The target is a PH domain-containing protein from Mariprofundus.

Target sequence: MPESQSTFIWYHAENLNMSEMKKWLKLVKEQTGAECRLYVRRKEGKTTFMESYADISPATTMAIEGLAAAHPLFNGISRRAESFLRIDEL

Starting nanobody, numbered sequentially along the chain: EVQLVESGGGLVQPGGSLRLSCAASDYIFSFFFMGWYRQAPGKGREFVAAIYRTGEITYADSVKGRFTISRDNSKNTVYLQMNSLRAEDTAVYYCAADASRNRRSAYWGQGTQVTVSS

Predicted starting complex, target first:
């Protein structure tokens, strides 16, 4: 039975260049096949981004984080990943 | 169905070297990536290294400069050369790949044990 996981990766960052973010998400799709929906929250002077990946494997999550660890866009940025099993039978 | 078979694990002294292999059992050129992961006793599985579709390579910080991933496309095989091994590298090492045709699940090998002990 395939494991349908959704992975959410969030981080605080104030001055990310949106053009570089688009290049990052394109790179992720090209290298891993994973498609991201990107979310942002601005609250109490903090900016939080969240990358959302539906239906990816744990190996793919780790591969995305491997790419991110090597990517200068995220220097000094702590990424936190949380994965959830999708419930299909509701 | 694609199967991944790891080999090359064993017992080695600190400072030693091992070369792991991960052979695919079928015709694979459509994977987005192939990578190495490891799991030490009582810990979660952690990323070690990956080679991606376009040939990009990434390493976990803990292994940079000591481990080298490579691929032989003619043999559908990925290698992990592990040098300057330390006790903390002791783990079961798994090979994994994500198939472009079915991205809901990865293919995983059964794992190969690496033990670094004096």
């Amino acid at each position: 039975m395939p494991e349908s996981q959704s992975t959410f990766i969030w981080y605080h960052a104030e001055n990310l260049n949106m053009s570089e973010m688009k290049k990052w998400l394109k790179l992720v799709k090209e290298q891993t096949g994973a498609e991201c929906r990107l979310y942002v929250r601005r609250k109490e002077g903090k900016t939080t981004f969240m990358e959302s990946y539906a239906d990816i494997s744990p190996a793919t999550t780790m591969a995305i984080e491997g790419l991110a660890a090597a990517h200068p866009l995220f220097n000094g940025i702590s990424r936190r990943a949380e994965s959830f099993l999708r419930i299909d039978e509701l | 169905e694609v199967q991944l078979v790891e080999s090359g694990g064993g017992l080695v002294q600190p400072g030693g070297s091992l070369r792991l292999s991960c052979a695919a059992s079928d015709y694979i050129f459509s994977f987005f990536f192939m990578g190495w992961y490891r799991q030490a006793p009582g810990k979660g599985r952690e990323f070690v290294a990956a080679i991606y579709r376009t040939g990009e390579i990434t390493y976990a910080d803990s292994v940079k400069g000591r481990f080298t991933i490579s691929r032989d496309n003619s043999k559908n095989t990925v290698y992990l050369q592990m040098n300057s091994l330390r006790a903390e590298d002791t783990a079961v090492y798994y090979c994994a790949a994500d198939a472009s045709r079915n991205r809901r699940s990865a293919y995983w090998g059964q794992g190969t044990q690496v033990t670094v002990s004096s």

Every structure and outcome here is computed, not measured, with each effect judged from a predicted interface.

Would you expect F32→W/T54→I to loosen the binder's predicted hold on the target? Yes, it loosens greatly. Binder F32, in CDR1, lies against target Q31, T32 and G33, while binder T54, in CDR2, hydrogen-bonds to target Q31. Tryptophan adds bulk and isoleucine removes a hydroxyl, but with no reliable pose for the mutant, neither can be singled out. The starting design remains the template, the best so far.

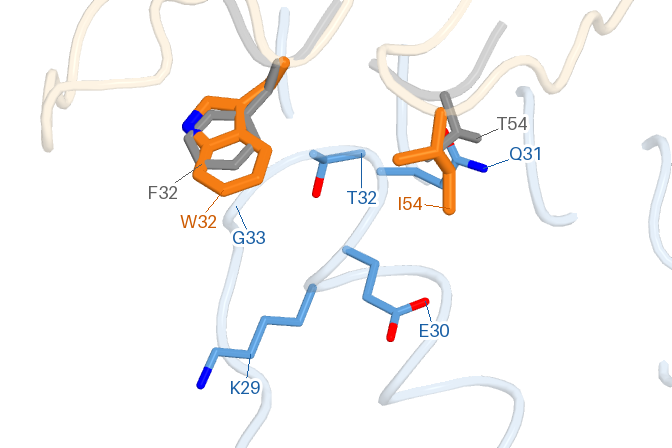
F32→W/T54→I beside target K29 to G33, with old side chains gray, new ones orange and target residues blue. The close-ups each come from a single predicted structure, whose polar contacts are dashed; some don't hold up in repeat predictions, and the text doesn't count them.

Does F33→L/E56→L reduce predicted binding? Yes, sharply, and the model cannot place the mutant with confidence. Binder F33 rests on target T32, A59, T60 and A63, and binder E56 on target Q31. Leucine may cover those small helix residues less well than a broad ring.

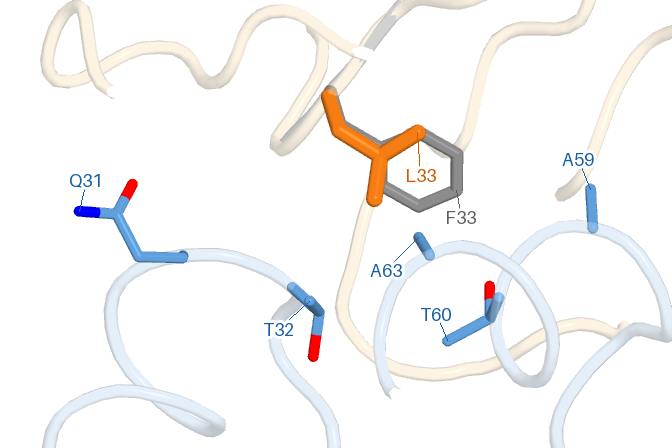
F33→L, overlaid on the template's pose, near target T32, A59, T60 and A63.

How does predicted binding shift, if at all, with F32→W/Y52→L? It shifts far downward, leaving no dependable pose. In the template, Y52 of CDR2 spans target Q31, T32, A63 and L67 and hydrogen-bonds to the A63 backbone. Leucine offers neither ring nor hydroxyl, though the tryptophan could also be responsible.

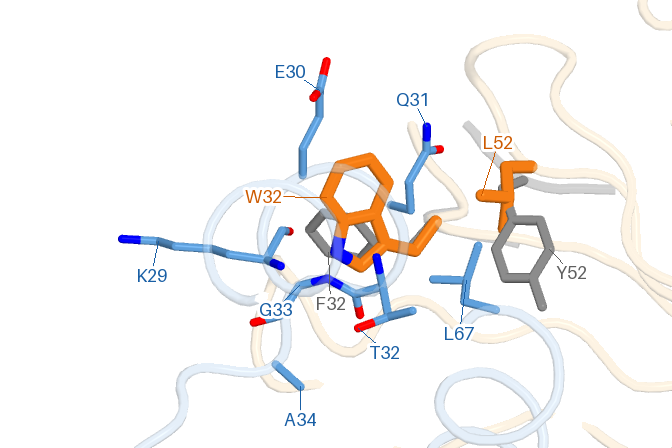
F32→W/Y52→L, overlaid on the template's pose, near target Q31, T32 and L67.

Would you expect F32→M/Y52→A to loosen the modelled hold? Yes, severely, and the pose is again uncertain. Both rings flanking target Q31 and T32 are gone, and a flexible methionine and a tiny alanine probably cannot replace their packing.

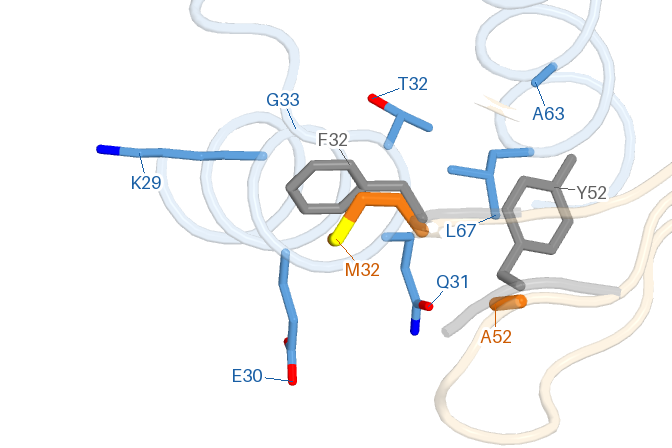
F32→M/Y52→A, overlaid on the template's pose, near target Q31, T32, A63 and L67.

Does R53→W/E56→D reduce predicted binding? Yes, greatly, with no trustworthy pose. Binder R53 bonds to target Q31 through its backbone, which tryptophan could in principle also do, and aspartate merely shortens binder E56. The contacts do not explain so large a loss.

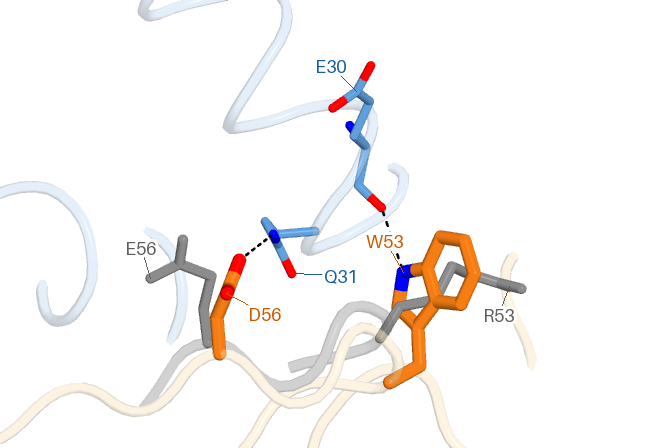
R53→W/E56→D beside target E30 and Q31.

What happens to predicted binding with F32→L/F33→V/S105→R? It falls steeply, and the mutant finds no convincing placement. Both CDR1 rings give way to smaller aliphatic groups, while a long cation replaces a CDR3 serine that only grazes target S57. Lost packing is a plausible cause, but the substitutions cannot be separated.

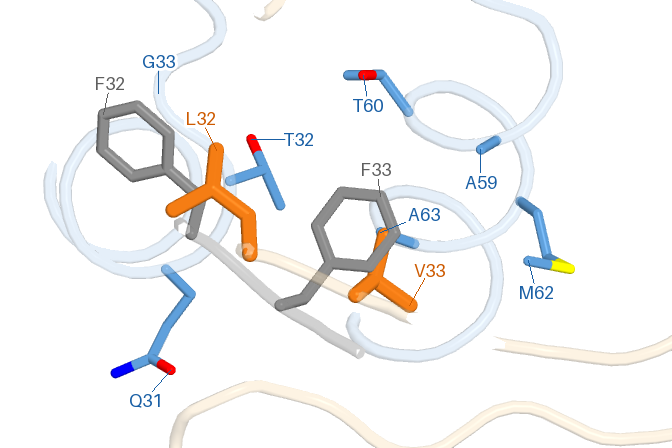
F32→L and F33→V near target Q31 to G33, A59, T60 and A63.

Would you expect F32→Y/R103→S to loosen the predicted hold? No, it tightens it. Binder Y32 keeps the ring's packing on target Q31, T32 and G33. In CDR3, R103's hydrogen bond to the target G33 backbone gives way to a backbone-to-backbone bond between S103 and target S57, perhaps because a small residue lets the loop settle closer. Both substitutions enter the template.

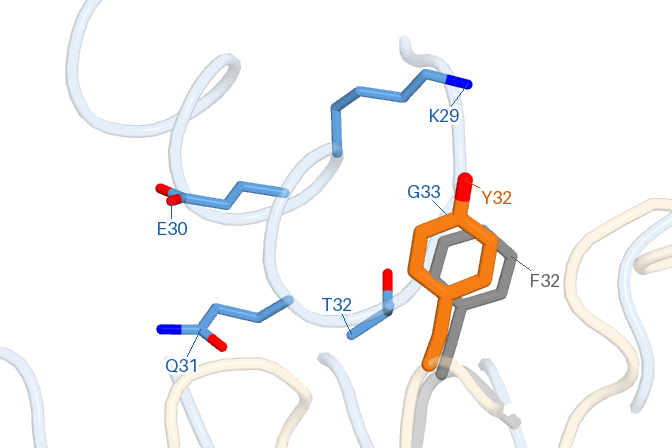
F32→Y beside target K29 to G33.

Does Y32→L/F33→I/Y52→R reduce modelled binding? Yes, drastically, and no credible pose emerges. The mutant strips out the rings surrounding target T32 and puts a charge where the template meets nonpolar target A63 and L67. Either change could be costly.

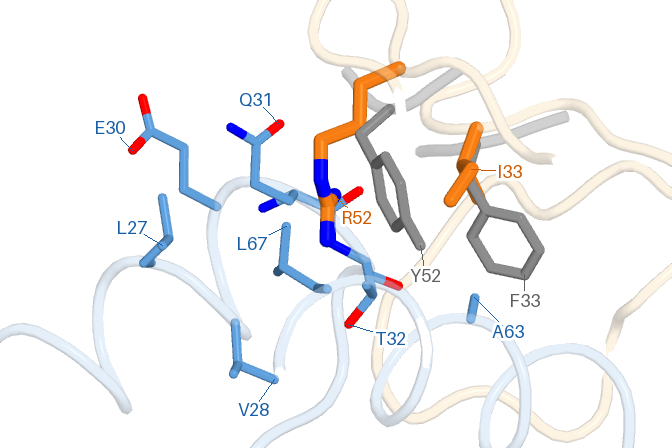
F33→I and Y52→R, overlaid on the template's pose, near target T32, A63 and L67.

Can you tell how predicted binding shifts with D98→Q/R104→G? It shifts far downward, with an unreliable pose. Both positions lie in CDR3, where D98 now scarcely reaches target T32 and R104 forms a salt bridge with target D55. Glycine removes that bridge and adds flexibility, which may matter in this template.

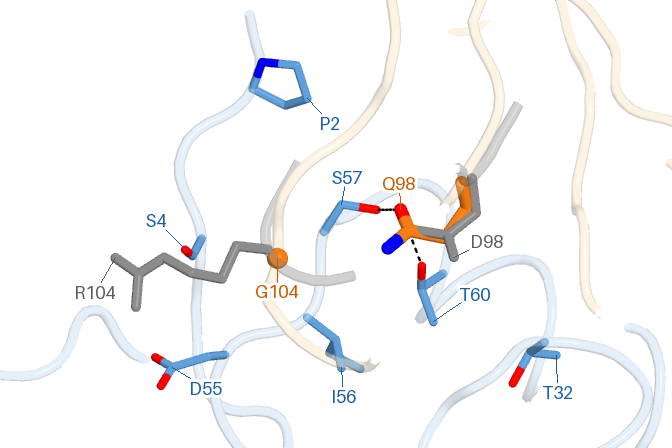
D98→Q/R104→G near target T32, D55, S57 and T60.

Would you expect Y52→F/E56→L/D98→Q to loosen the computed hold? No, it tightens, and this mutant becomes the template. Binder F52 gives up tyrosine's hydrogen bonds and its contact with target T32, but still covers target Q31, A63 and L67. Binder L56 packs on target Q31 and L67, which glutamate only brushed, and the longer Q98 hydrogen-bonds to target S57 and T60. These gains apparently outweigh the loss of backbone bonds from binder R53 and T54 to target Q31. Notice that L56 and Q98 each appeared in a much weaker mutant: a combination's result is no verdict on each part.

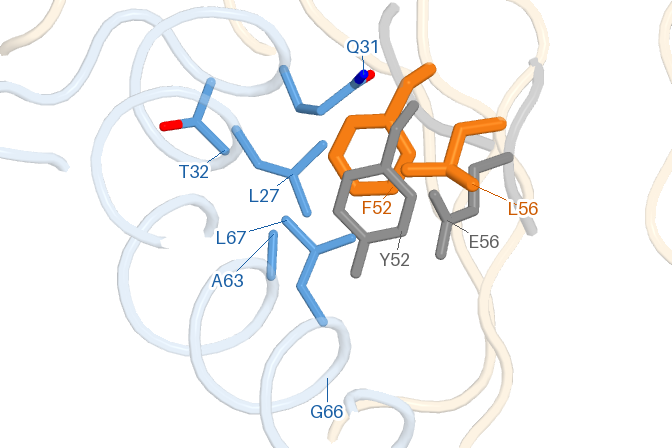
Y52→F and E56→L near target Q31, A63 and L67.

Does T54→D/L56→I/S105→T reduce predicted binding? Yes, it reduces it. Binder D54 keeps a hydrogen bond to target Q31 but leaves target E30, possibly repelled by its like charge. Isoleucine, branching nearer the backbone than leucine, loses target L67, and binder T105 makes no lasting contact.

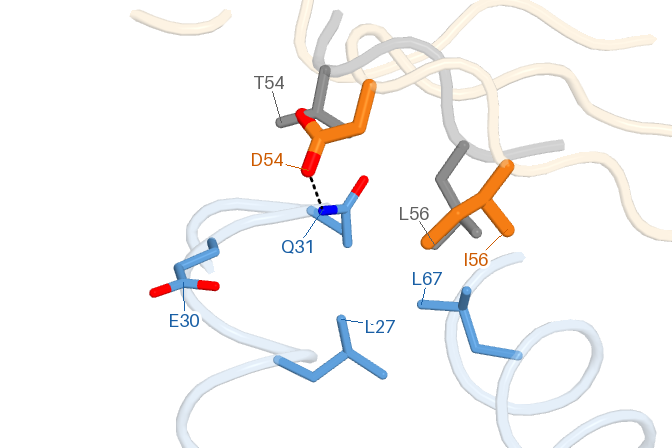
T54→D and L56→I near target E30, Q31 and L67.

Which way, if any, does predicted binding move with Y32→D/S103→N? It moves downward. Binder N103 keeps the bond to target S57 and adds hydrogen bonds to target G33 and T60, but binder D32 hardly reaches the surface the ring covered. Extra polar contacts seem not to repay the lost packing.

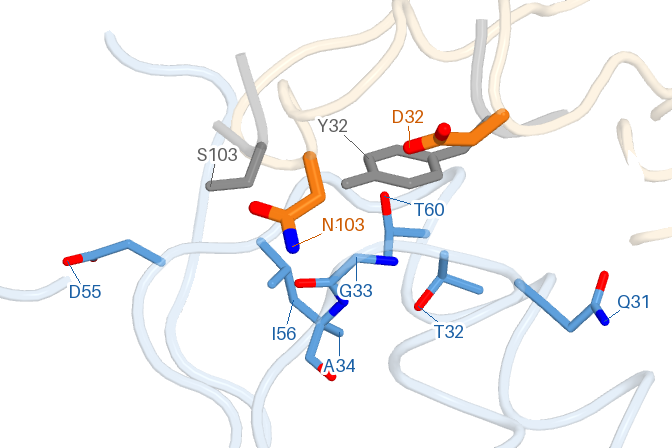
Y32→D/S103→N near target Q31 to G33, I56 and T60.

Would you expect F33→A/Q98→E/S105→T to loosen the modelled hold? Yes, it loosens, and the binder shifts position. Binder A33 keeps none of the ring's contacts, E98 bonds to target S57 but no longer T60, and T105 stays clear. Framework Y37 slips off target A59 and M62 toward P58, suggesting that F33 may help seat the binder.

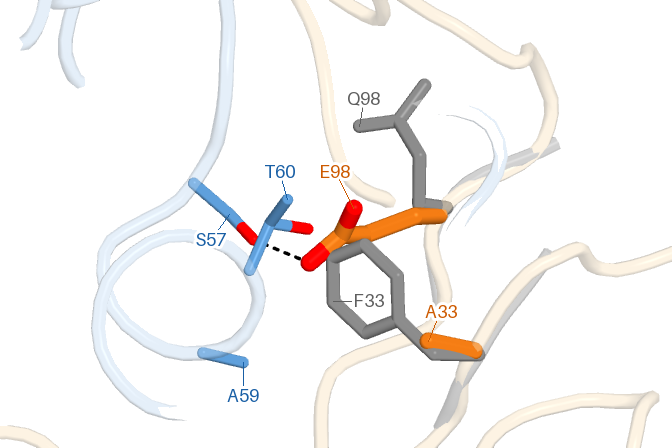
F33→A and Q98→E, with the template overlaid on the mutant's pose, near target S57, A59 and T60.

Does T58→A/R104→G reduce predicted binding? No, it increases it, and both substitutions join the template. In CDR2, A58 loses threonine's hydrogen bond to the target G66 backbone but still lies against G66 and L67. Binder G104 trades the salt bridge with target D55 for a backbone-to-backbone bond with target S4, and framework F47 gains target A63. Smaller side chains may allow a closer fit. G104 fared badly in an earlier pairing, so context evidently matters.

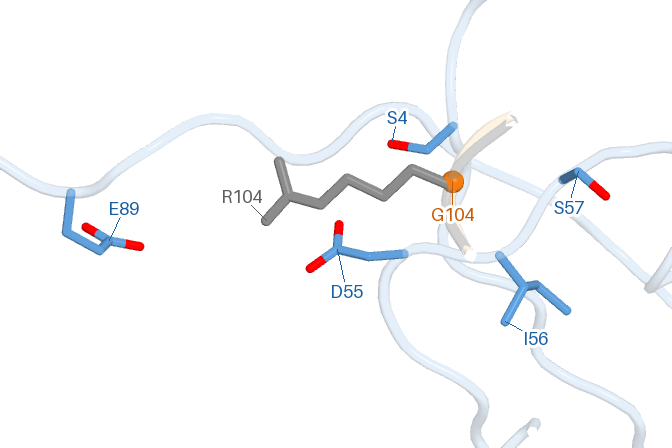
R104→G near target S4, D55 and S57.

How does predicted binding respond to F52→V/Y59→R/S105→Q? It drops a long way, and the pose becomes doubtful. Binder Y59 and S105 only skim the target, whereas F52 covers target Q31, A63 and L67. The missing ring is the likeliest cause, though it is not tested alone.

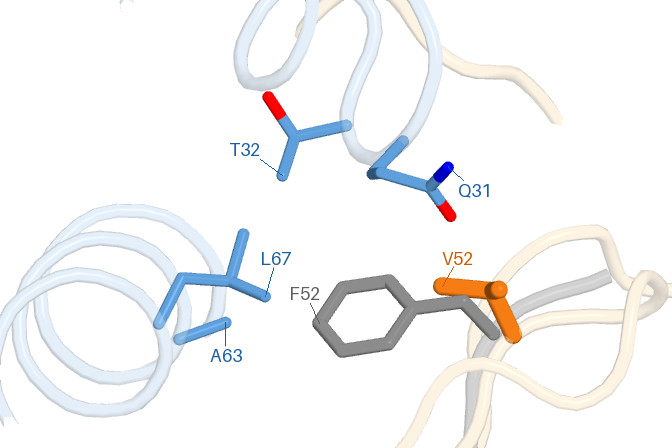
F52→V, overlaid on the template's pose, near target Q31, A63 and L67.

Would you expect G104→R/S105→T to loosen the predicted hold? No, the hold is about the same, and the template stays. Binder R104 regains the salt bridge with target D55 and packs on target S4 in place of glycine's backbone bond, while T105 makes no stable contact. Arginine and glycine look like comparable solutions here.

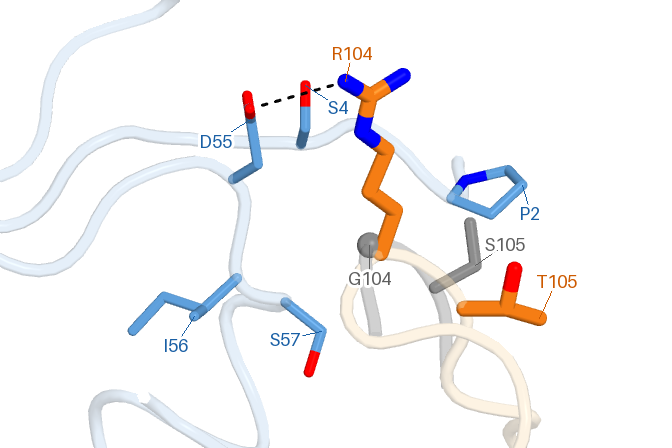
G104→R/S105→T near target S4, D55 and S57.

Does F52→Y/G104→V reduce predicted binding? Yes, greatly. Binder Y52 recovers its bond to the target A63 backbone, but binder L56 and A58 both lose target L67. Binder V104 touches target D55 with neither glycine's bond to S4 nor arginine's charge. Tyrosine may disturb the nonpolar patch, or valine may suit the loop poorly; the pairing cannot tell us which.

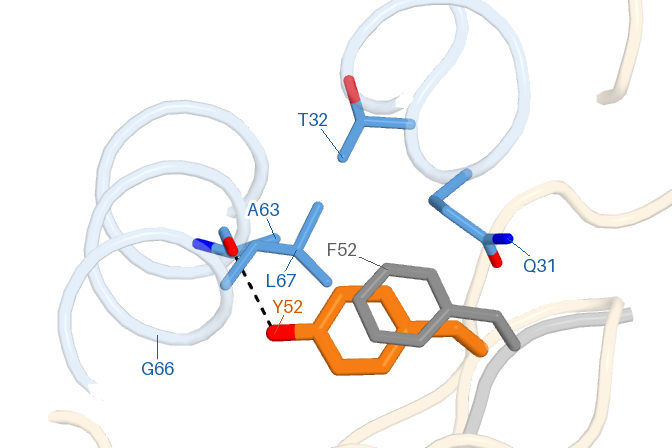
F52→Y near target Q31, T32, A63 and L67.

The best design overall carries F32→Y/Y52→F/E56→L/T58→A/D98→Q/R103→S/R104→G. It has a confidently modelled interface and is predicted to bind far better than the start.

Final sequence: EVQLVESGGGLVQPGGSLRLSCAASDYIFSFYFMGWYRQAPGKGREFVAAIFRTGLIAYADSVKGRFTISRDNSKNTVYLQMNSLRAEDTAVYYCAAQASRNSGSAYWGQGTQVTVSS

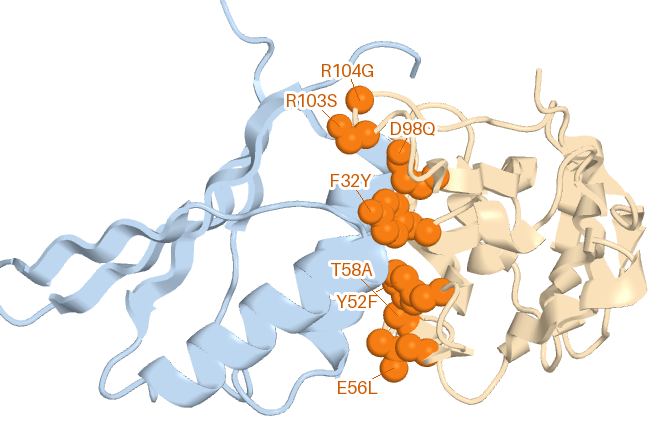
The final complex, with the target pale blue, the binder pale orange and side chains that differ from the start as orange spheres.

What, then, does this target want? The predictions favor aromatic rings at binder positions 32, 33 and 52, covering target Q31 to G33 and the helix face from A59 to L67. They favor a nonpolar patch of binder F52, L56 and A58 around target L67, with framework Y37, F47 and W108 resting along the same helix. Polar partners belong at the edges: binder T54 for target Q31, and binder Q98 for target S57 and T60. In CDR3, serine at 103 offers a backbone bond to target S57, and either glycine or arginine can serve at 104.

The predictions discourage replacing any of those rings with an aliphatic or charged side chain. Mutants with tryptophan at binder position 32, aspartate at 54, isoleucine at 56 or valine at 104 also fare worse. Every substitution is tested in company, so these preferences remain inferences from combinations.